# Designing a minibinder against a Bacillota aspartate kinase

The target was an aspartate kinase from Bacillota, an enzyme that phosphorylates aspartate, though this sequence may cover only one domain.

Target sequence: MNSPISQITTEENVTLITLDNIPANTQDIARIFSAIGKSGVNIDMISQTSPYKGSVNISFSLQDEDLFTVLKTLKSFKADYEDLRIDINSNNVKISLFGEGMKTTPGTAAKTMELLAQNDIDIQLITTSEVDISYLISAADKDKAVKCFKEYFNI

The site comprised a helix, roughly D64 to K78, and the neighbouring strand and loop, R85 to N91. The binder was 67 residues long.

Starting design: GPLTPAQRRALKRRFGIRLKARYAERLRARGIDASPYEGEDSPFAAEVDDEVWEDLDEVAEEIEREQ

Structure prediction before any mutation:
């Protein structure tokens, strides 16, 4: 258990944007994200729902300081996508758990989710790879989350 | 533009702070507790509706005039 995670890092001042009711096709999605990229905003953590009744929802993260730029860019798409809804949630922390041991230790993600749940910490977004699990949570929960991970994984 | 990276970050942060302040003002006008949104480092969680879009435009104009 304790060996799968060897490093914890945090990134503060993270905003979550959620786009609801985007047409479920790659051209519309690419159009929106291309525009955001051209505005100079660095997009991180991206999650998309499975298509449902012709639409998808997409959540993504960016630095708090880029909120105005991304909203200005997205405003131009409101005319094109009448049902598009945009939610913002600023002042989050990204907590990244890294470890090569995850490749050989099944259930690491489930354990880290359980630790957050036991501490009453809501998860805004999750991304994973073979050796990295990243959580977006409220900044208010940062110290509690970091503490529970360090204690469990002996870091 | 000719702004330094630090000046550009400060300008971008100013937009966000003012947008949040206008949101808090609307909450107060409706009798809703706005104290969670007070302060530069407090959270900002909202659906972006027509009022927020209007605030975005107004904040941009304010900051432009101050430059």
């Amino acid at each position: 258990m304790n060996s799968p995670i060897s490093q914890i890092t945090t990134e503060e001042n993270v905003t979550l944007i959620t786009l609801d009711n985007i047409p479920a096709n790659t051209q519309d999605i690419a159009r929106i994200f291309s525009a955001i990229g051209k505005s100079g905003v660095n997009i991180d953590m991206i999650s998309q729902t499975s298509p449902y009744k012709g639409s998808v929802n997409i959540s993504f993260s960016l630095q708090d300081e880029d909120l105005f730029t991304v909203l200005k860019t997205l405003k131009s798409f409101k005319a094109d996508y009448e049902d598009l809804r945009i939610d913002i949630n600023s002042n989050n922390v990204k907590i990244s758990l890294f470890g090569e041991g995850m490749k050989t230790t099944p259930g690491t993600a489930a354990k880290t989710m359980e630790l957050l749940a036991q501490n009453d910490i809501d998860i805004q977004l999750i991304t994973t790879s073979e050796v990295d699990i990243s959580y977006l949570i409220s900044a208010a929960d940062k110290d509690k989350a970091v503490k529970c991970f360090k204690e469990y994984f002996n870091i | 533009g000719p702004l330094t990276p630090a000046q550009r970050r400060a300008l971008k942060r100013r937009f966000g702070i003012r947008l949040k302040a206008r949101y808090a003002e609307r909450l107060r006008a409706r009798g809703i507790d706005a104290s969670p949104y007070e302060g530069e480092d407090s959270p900002f969680a909202a659906e972006v509706d027509d009022e927020v879009w209007e605030d975005l435009d107004e904040v941009a104009e304010e900051i432009e005039r101050e430059q």

Both binder helices leaned against the target helix, while a short strand and its flanking loops formed backbone hydrogen bonds along the target strand. All structures and changes in binding described here came from computation, not experiment. Each round was compared with the working design, meaning the best one so far.

## The helix face around target F68

Round 1 combined R to K at position 9, F to L at position 15 and A to F at position 60, and computed binding went down sharply. Binder F15 and A60 had both rested against target F68, while R9 had no stable partner. The variant could not be placed reliably. A phenylalanine at position 60 may have crowded F68, but no edit could be blamed individually.

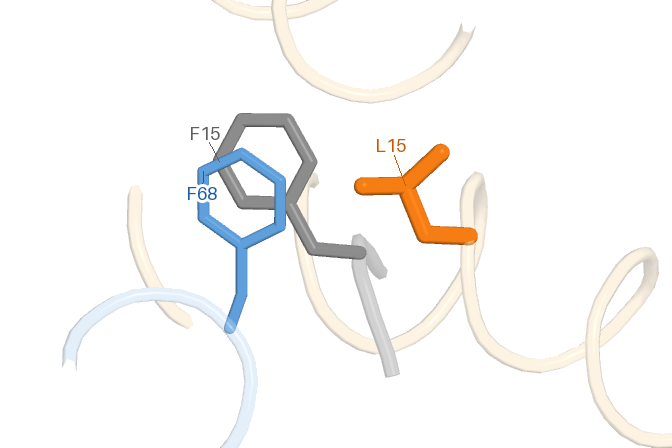
F to L at position 15 beside target F68, with the old side chain gray, the new one orange and target residues blue. Dashes in these pictures mark polar contacts in a single prediction; some don't hold up in repeat predictions, and the text doesn't count them.

Round 2 changed W to R at position 53, leaving the design far less likely to bind, by the model. The tryptophan had lain against target L71, K75, K78 and I86, spanning helix and strand. With arginine, no convincing complex emerged. The likely reason was that a broad ring suited those aliphatic surfaces, lysine stems included, whereas arginine brought positive charge toward the lysines.

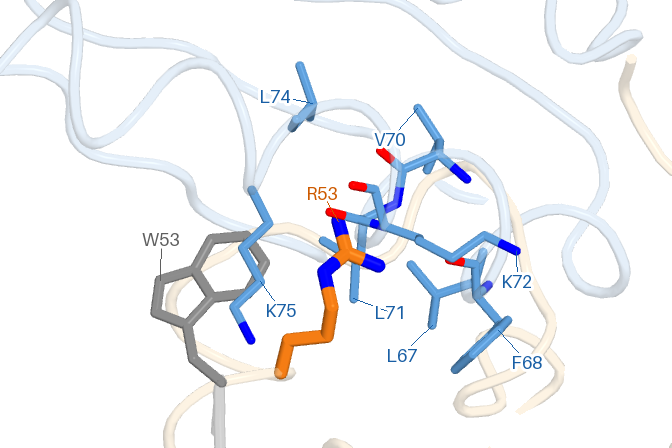
W to R at position 53, with target residues including L71, K72, L74 and K75.

Round 3, L to A at position 11, outperformed the starting design in silico. The leucine had made no lasting target contact, but the alanine settled against target F68, as did binder L3. The smaller side chain probably let this end of the binder approach the ring. This variant became the working design.

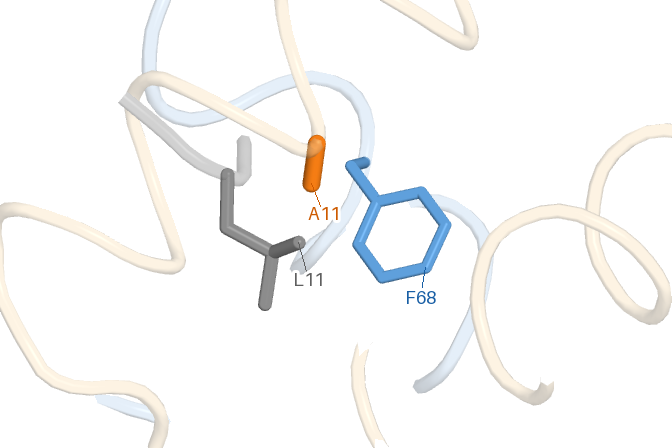
L to A at position 11 beside target F68.

Round 4 brought G to S at position 1, F to L at position 15 and A to E at position 45, and computed binding went up. In the working design, binder F15 had touched target L67, F68 and L71, and leucine retained L67 and F68. Position 1 remained unengaged, and position 45 still only grazed target I88 and N89. Elsewhere, binder A46 gained contact with I88, and A60 with F68. The interface may have settled more snugly, though the responsible edit was unclear. All three were carried forward.

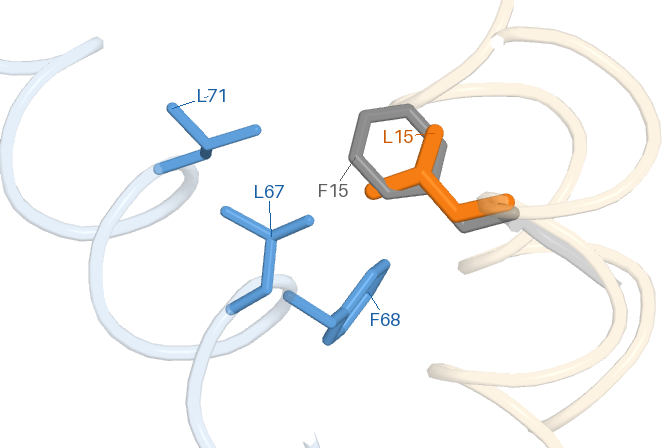
F to L at position 15 with target L67, F68 and L71.

In round 5, L to A at position 15 left computed binding about level. Alanine still reached target F68 but lost L67. Binder L3 and A11 also came away from F68, while K12 traded packing against target D64 for a salt bridge to D66. Binder F44 picked up target L67, and E45 picked up N89. Gains and losses apparently balanced, and L15 stayed.

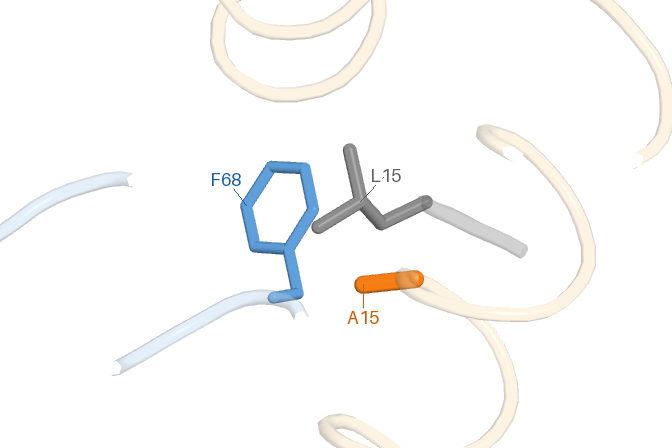
L to A at position 15 beside target F68.

## The paired strand and the interface rim

Round 6, A to L at position 46, was expected to enhance affinity and joined the working design. The backbone hydrogen bond to target I88 persisted, although alanine's packing against that residue disappeared, and binder E45 now lay against target N89. Leucine favors strand geometry more than alanine does, so it may have steadied the pairing. The contacts alone did not clearly explain the gain.

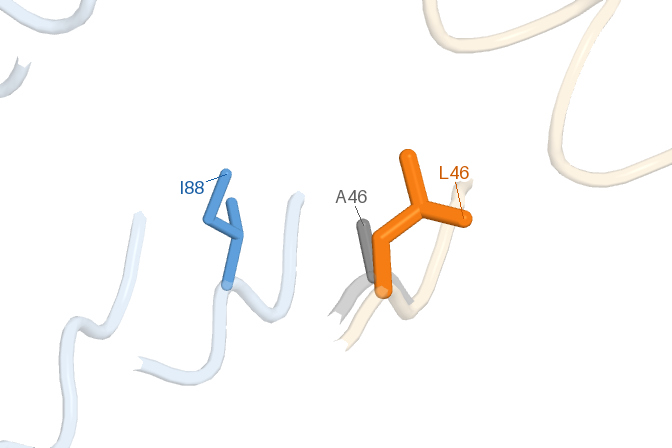
A to L at position 46 beside target I88.

Round 7 changed A to E at position 60 and performed about the same in silico. Glutamate preserved the contact with target F68 and added packing and a salt bridge with K72. Exposed ion pairs often barely repay the cost of shedding water, which could explain the tie. The working design kept alanine.

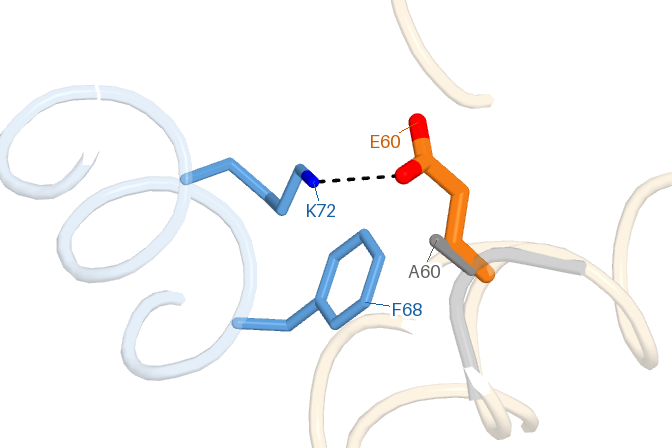
A to E at position 60 with target F68 and K72.

With Q to N at position 67, round 8 was expected to leave affinity essentially unchanged. Neither amide engaged the target consistently from the binder's C terminus, so shortening the side chain presumably mattered little. The edit was not kept.

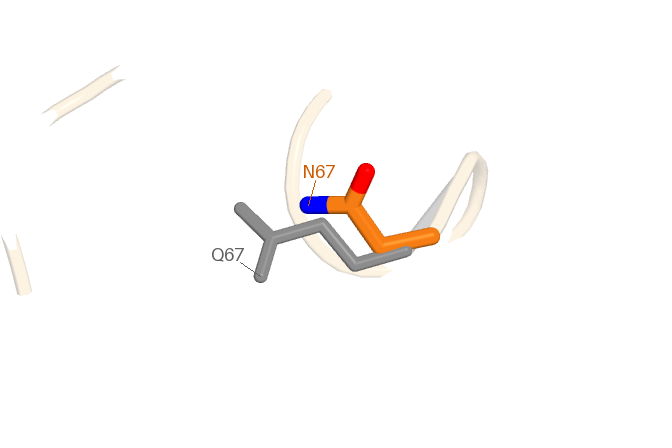
Q to N at position 67, with no target residue near enough to draw.

Round 9 tried D to G at position 41, and the design was about as likely to bind, by the model. Both residues hydrogen-bonded to target N91 through their backbone, which suggested that the side chain was dispensable for this contact. Binder D41 remained.

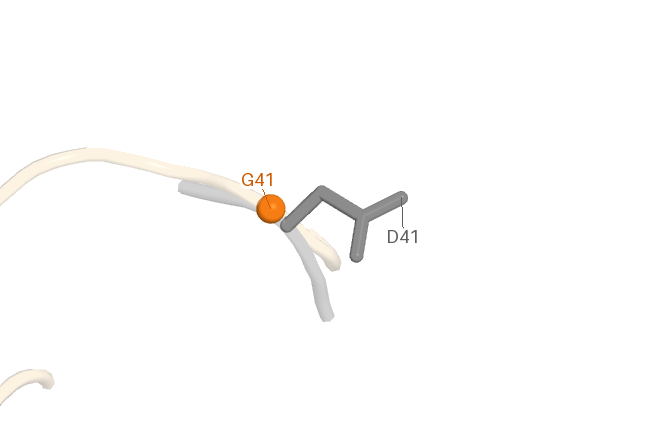
D to G at position 41, with no target residue within drawing range.

Round 10 combined E to A at position 45, L to M at position 46 and R to A at position 65, and computed binding held steady. Position 45 still touched target N89. Methionine kept the backbone bond to target I88 and added packing there, while position 65 had no regular partner in either form. Binder R8 also gained a salt bridge to target D66. The extra contacts brought no net predicted benefit, and none of the edits was adopted.

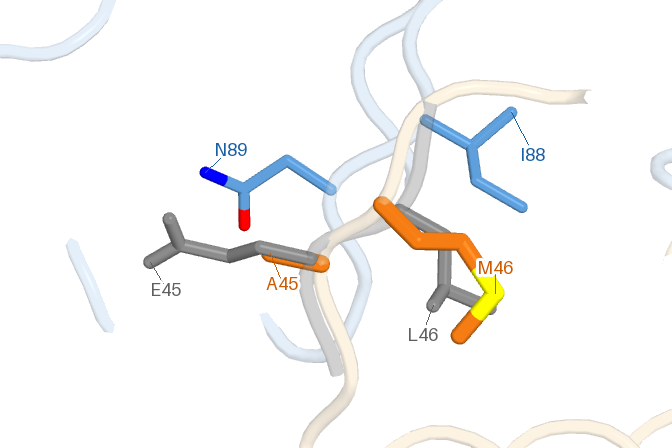
L to M at position 46 and E to A at position 45, with target I88 and N89.

## Where the target's strand meets its helix

Round 11 made three edits: S to R at position 42, E to W at position 47 and L to K at position 56. It underperformed badly in silico. Binder S42 had only brushed target S90 and N91, E47 had sat near the like-charged D87, and L56 had nestled against F68, L71 and K72. No dependable arrangement was found afterward. Putting lysine on that hydrophobic patch, next to target K72, was a plausible cause, though it was never tested alone.

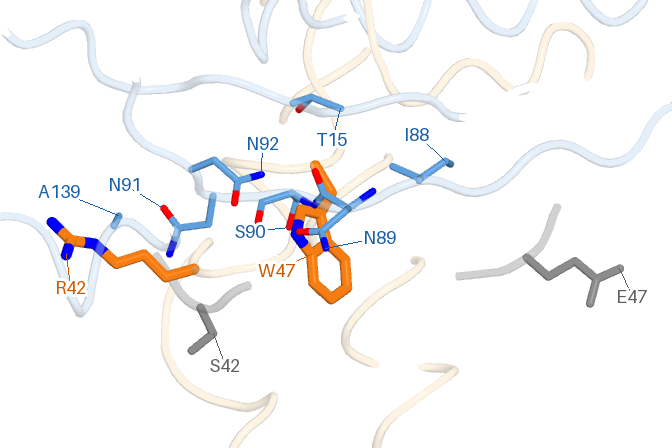
E to W at position 47 and S to R at position 42, with target residues including I88, N89, S90 and N91.

Round 12 introduced R to N at position 9, L to R at position 46 and V to F at position 48, and was expected to reduce affinity greatly. Binder R9 had merely skimmed target E65. L46 had made a backbone bond to target I88, and V48 one to I86 while fitting against I86 and I88. The variant's placement was too uncertain to read contacts from. Phenylalanine may have been too bulky for valine's space, although the other edits could have contributed.

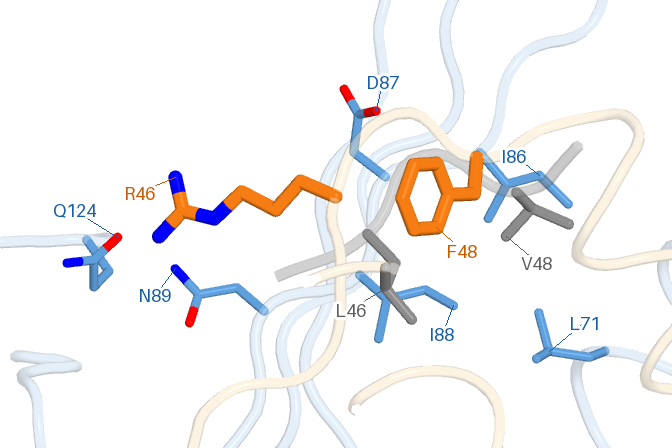
V to F at position 48 and L to R at position 46, with target residues including L71, I86, D87 and I88.

In round 13, P to H at position 5, D to Q at position 50 and D to W at position 57 sent computed binding down steeply. Binder P5 and D50 had made only glancing contact with target E65 and K78, respectively, whereas D57 had formed a salt bridge with K75. The model settled on no clear binding mode. Replacing that acid with a large ring was the most obvious suspect, but the combined edits left this unproven.

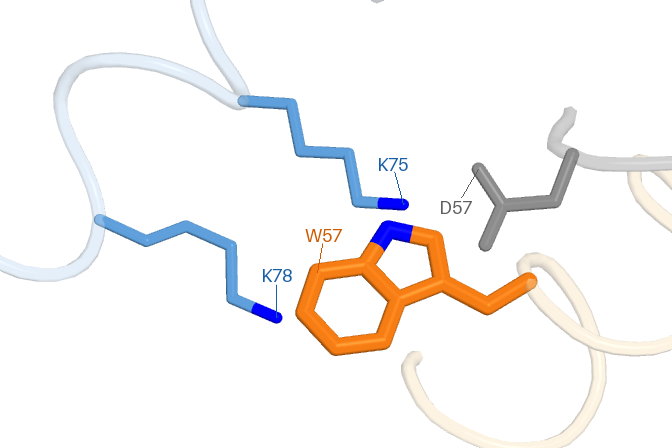
D to W at position 57 with target K75 and K78.

Round 14 combined D to G at position 41, E to A at position 45 and E to R at position 47, and roughly matched the working design in silico. The backbone bond from position 41 to target N91 survived, while position 45 loosened to a light touch on I88 and N89. Arginine replaced the like-charge pairing at target D87 with salt bridges to D20 and D87, but also pressed against the positive R85. One repulsion may simply have replaced another. Nothing was carried forward.

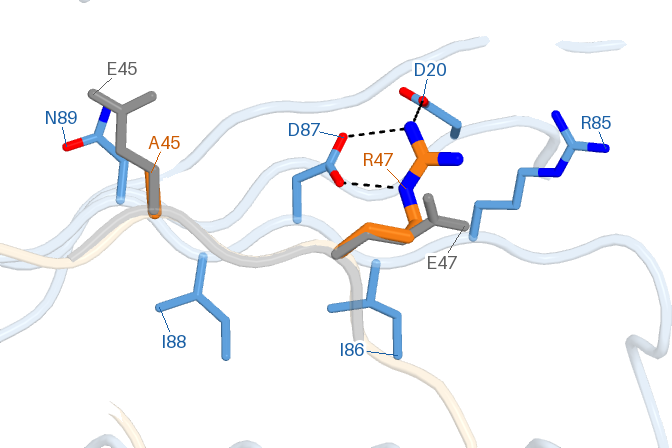
E to R at position 47 and E to A at position 45, with target residues including D20, R85, D87 and N89.

After L to Y at position 15, F to I at position 44 and V to R at position 48, the round 15 variant was much less likely to bind, by the model. Binder L15 had covered target L67 and F68. F44 had lain against target L67, I88 and S90, with backbone bonding to S90, and V48 had fitted against I86 and I88. No trustworthy complex remained. Each edit altered a hydrophobic contact, and partly burying a charge at position 48 seemed especially costly, though its share was unknown.

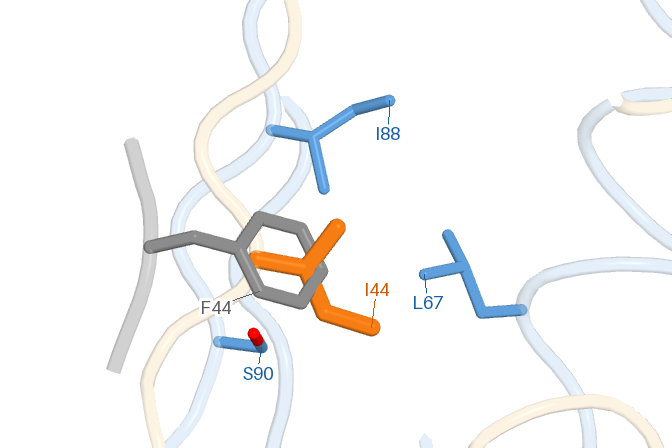
F to I at position 44 with target L67, I88 and S90.

## The binder's first helix against target F68

Round 16 changed A to M at position 11, and computed binding went down. Both residues touched target F68, so the contacts did not account for the drop. Since leucine had also fared worse than alanine here, the position appeared to prefer a small side chain. Binder A11 stayed.

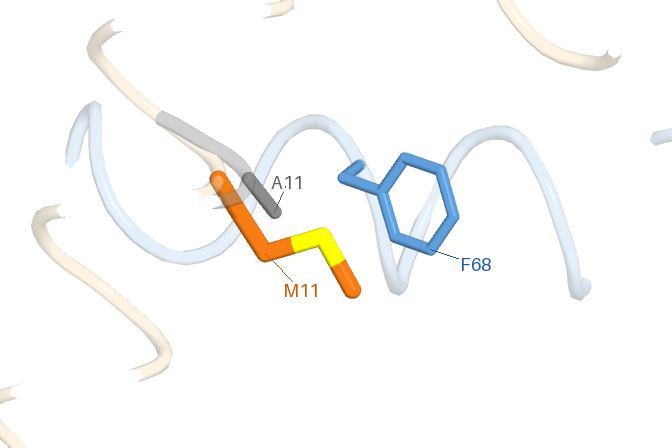
A to M at position 11 beside target F68.

## The whole interface

The best design was the one from round 6, which far outperformed the start in silico. It carried G to S at position 1, L to A at position 11, F to L at position 15, A to E at position 45 and A to L at position 46, and its interface was predicted with confidence.

Final design: SPLTPAQRRAAKRRLGIRLKARYAERLRARGIDASPYEGEDSPFELEVDDEVWEDLDEVAEEIEREQ

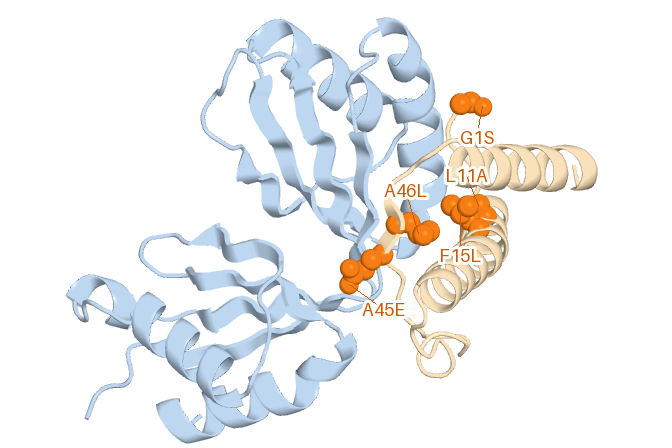
The final complex, with the target pale blue, the binder pale orange and side chains that differ from the start as orange spheres.

The predictions favored a binder that surrounded target F68 with small or medium hydrophobic side chains, here L3, A11, L15, L56, V59 and A60, with position 11 kept small. They also favored backbone pairing with target I86, I88 and S90, with leucine or methionine at binder position 46, flanked by aromatic F44 and compact V48. Binder W53 linked the target's helix and strand, and acidic D57 met target K75.

The clearest things to avoid were arginine at binder position 53 and longer side chains at 11. Positive charge at 48 or 56 and large rings at 48, 57 or 60 were also suspect, though only from combined edits. Variants with extra salt bridges brought no predicted gain, so the model appeared to reward close hydrophobic fit and intact strand pairing more than added charge pairs.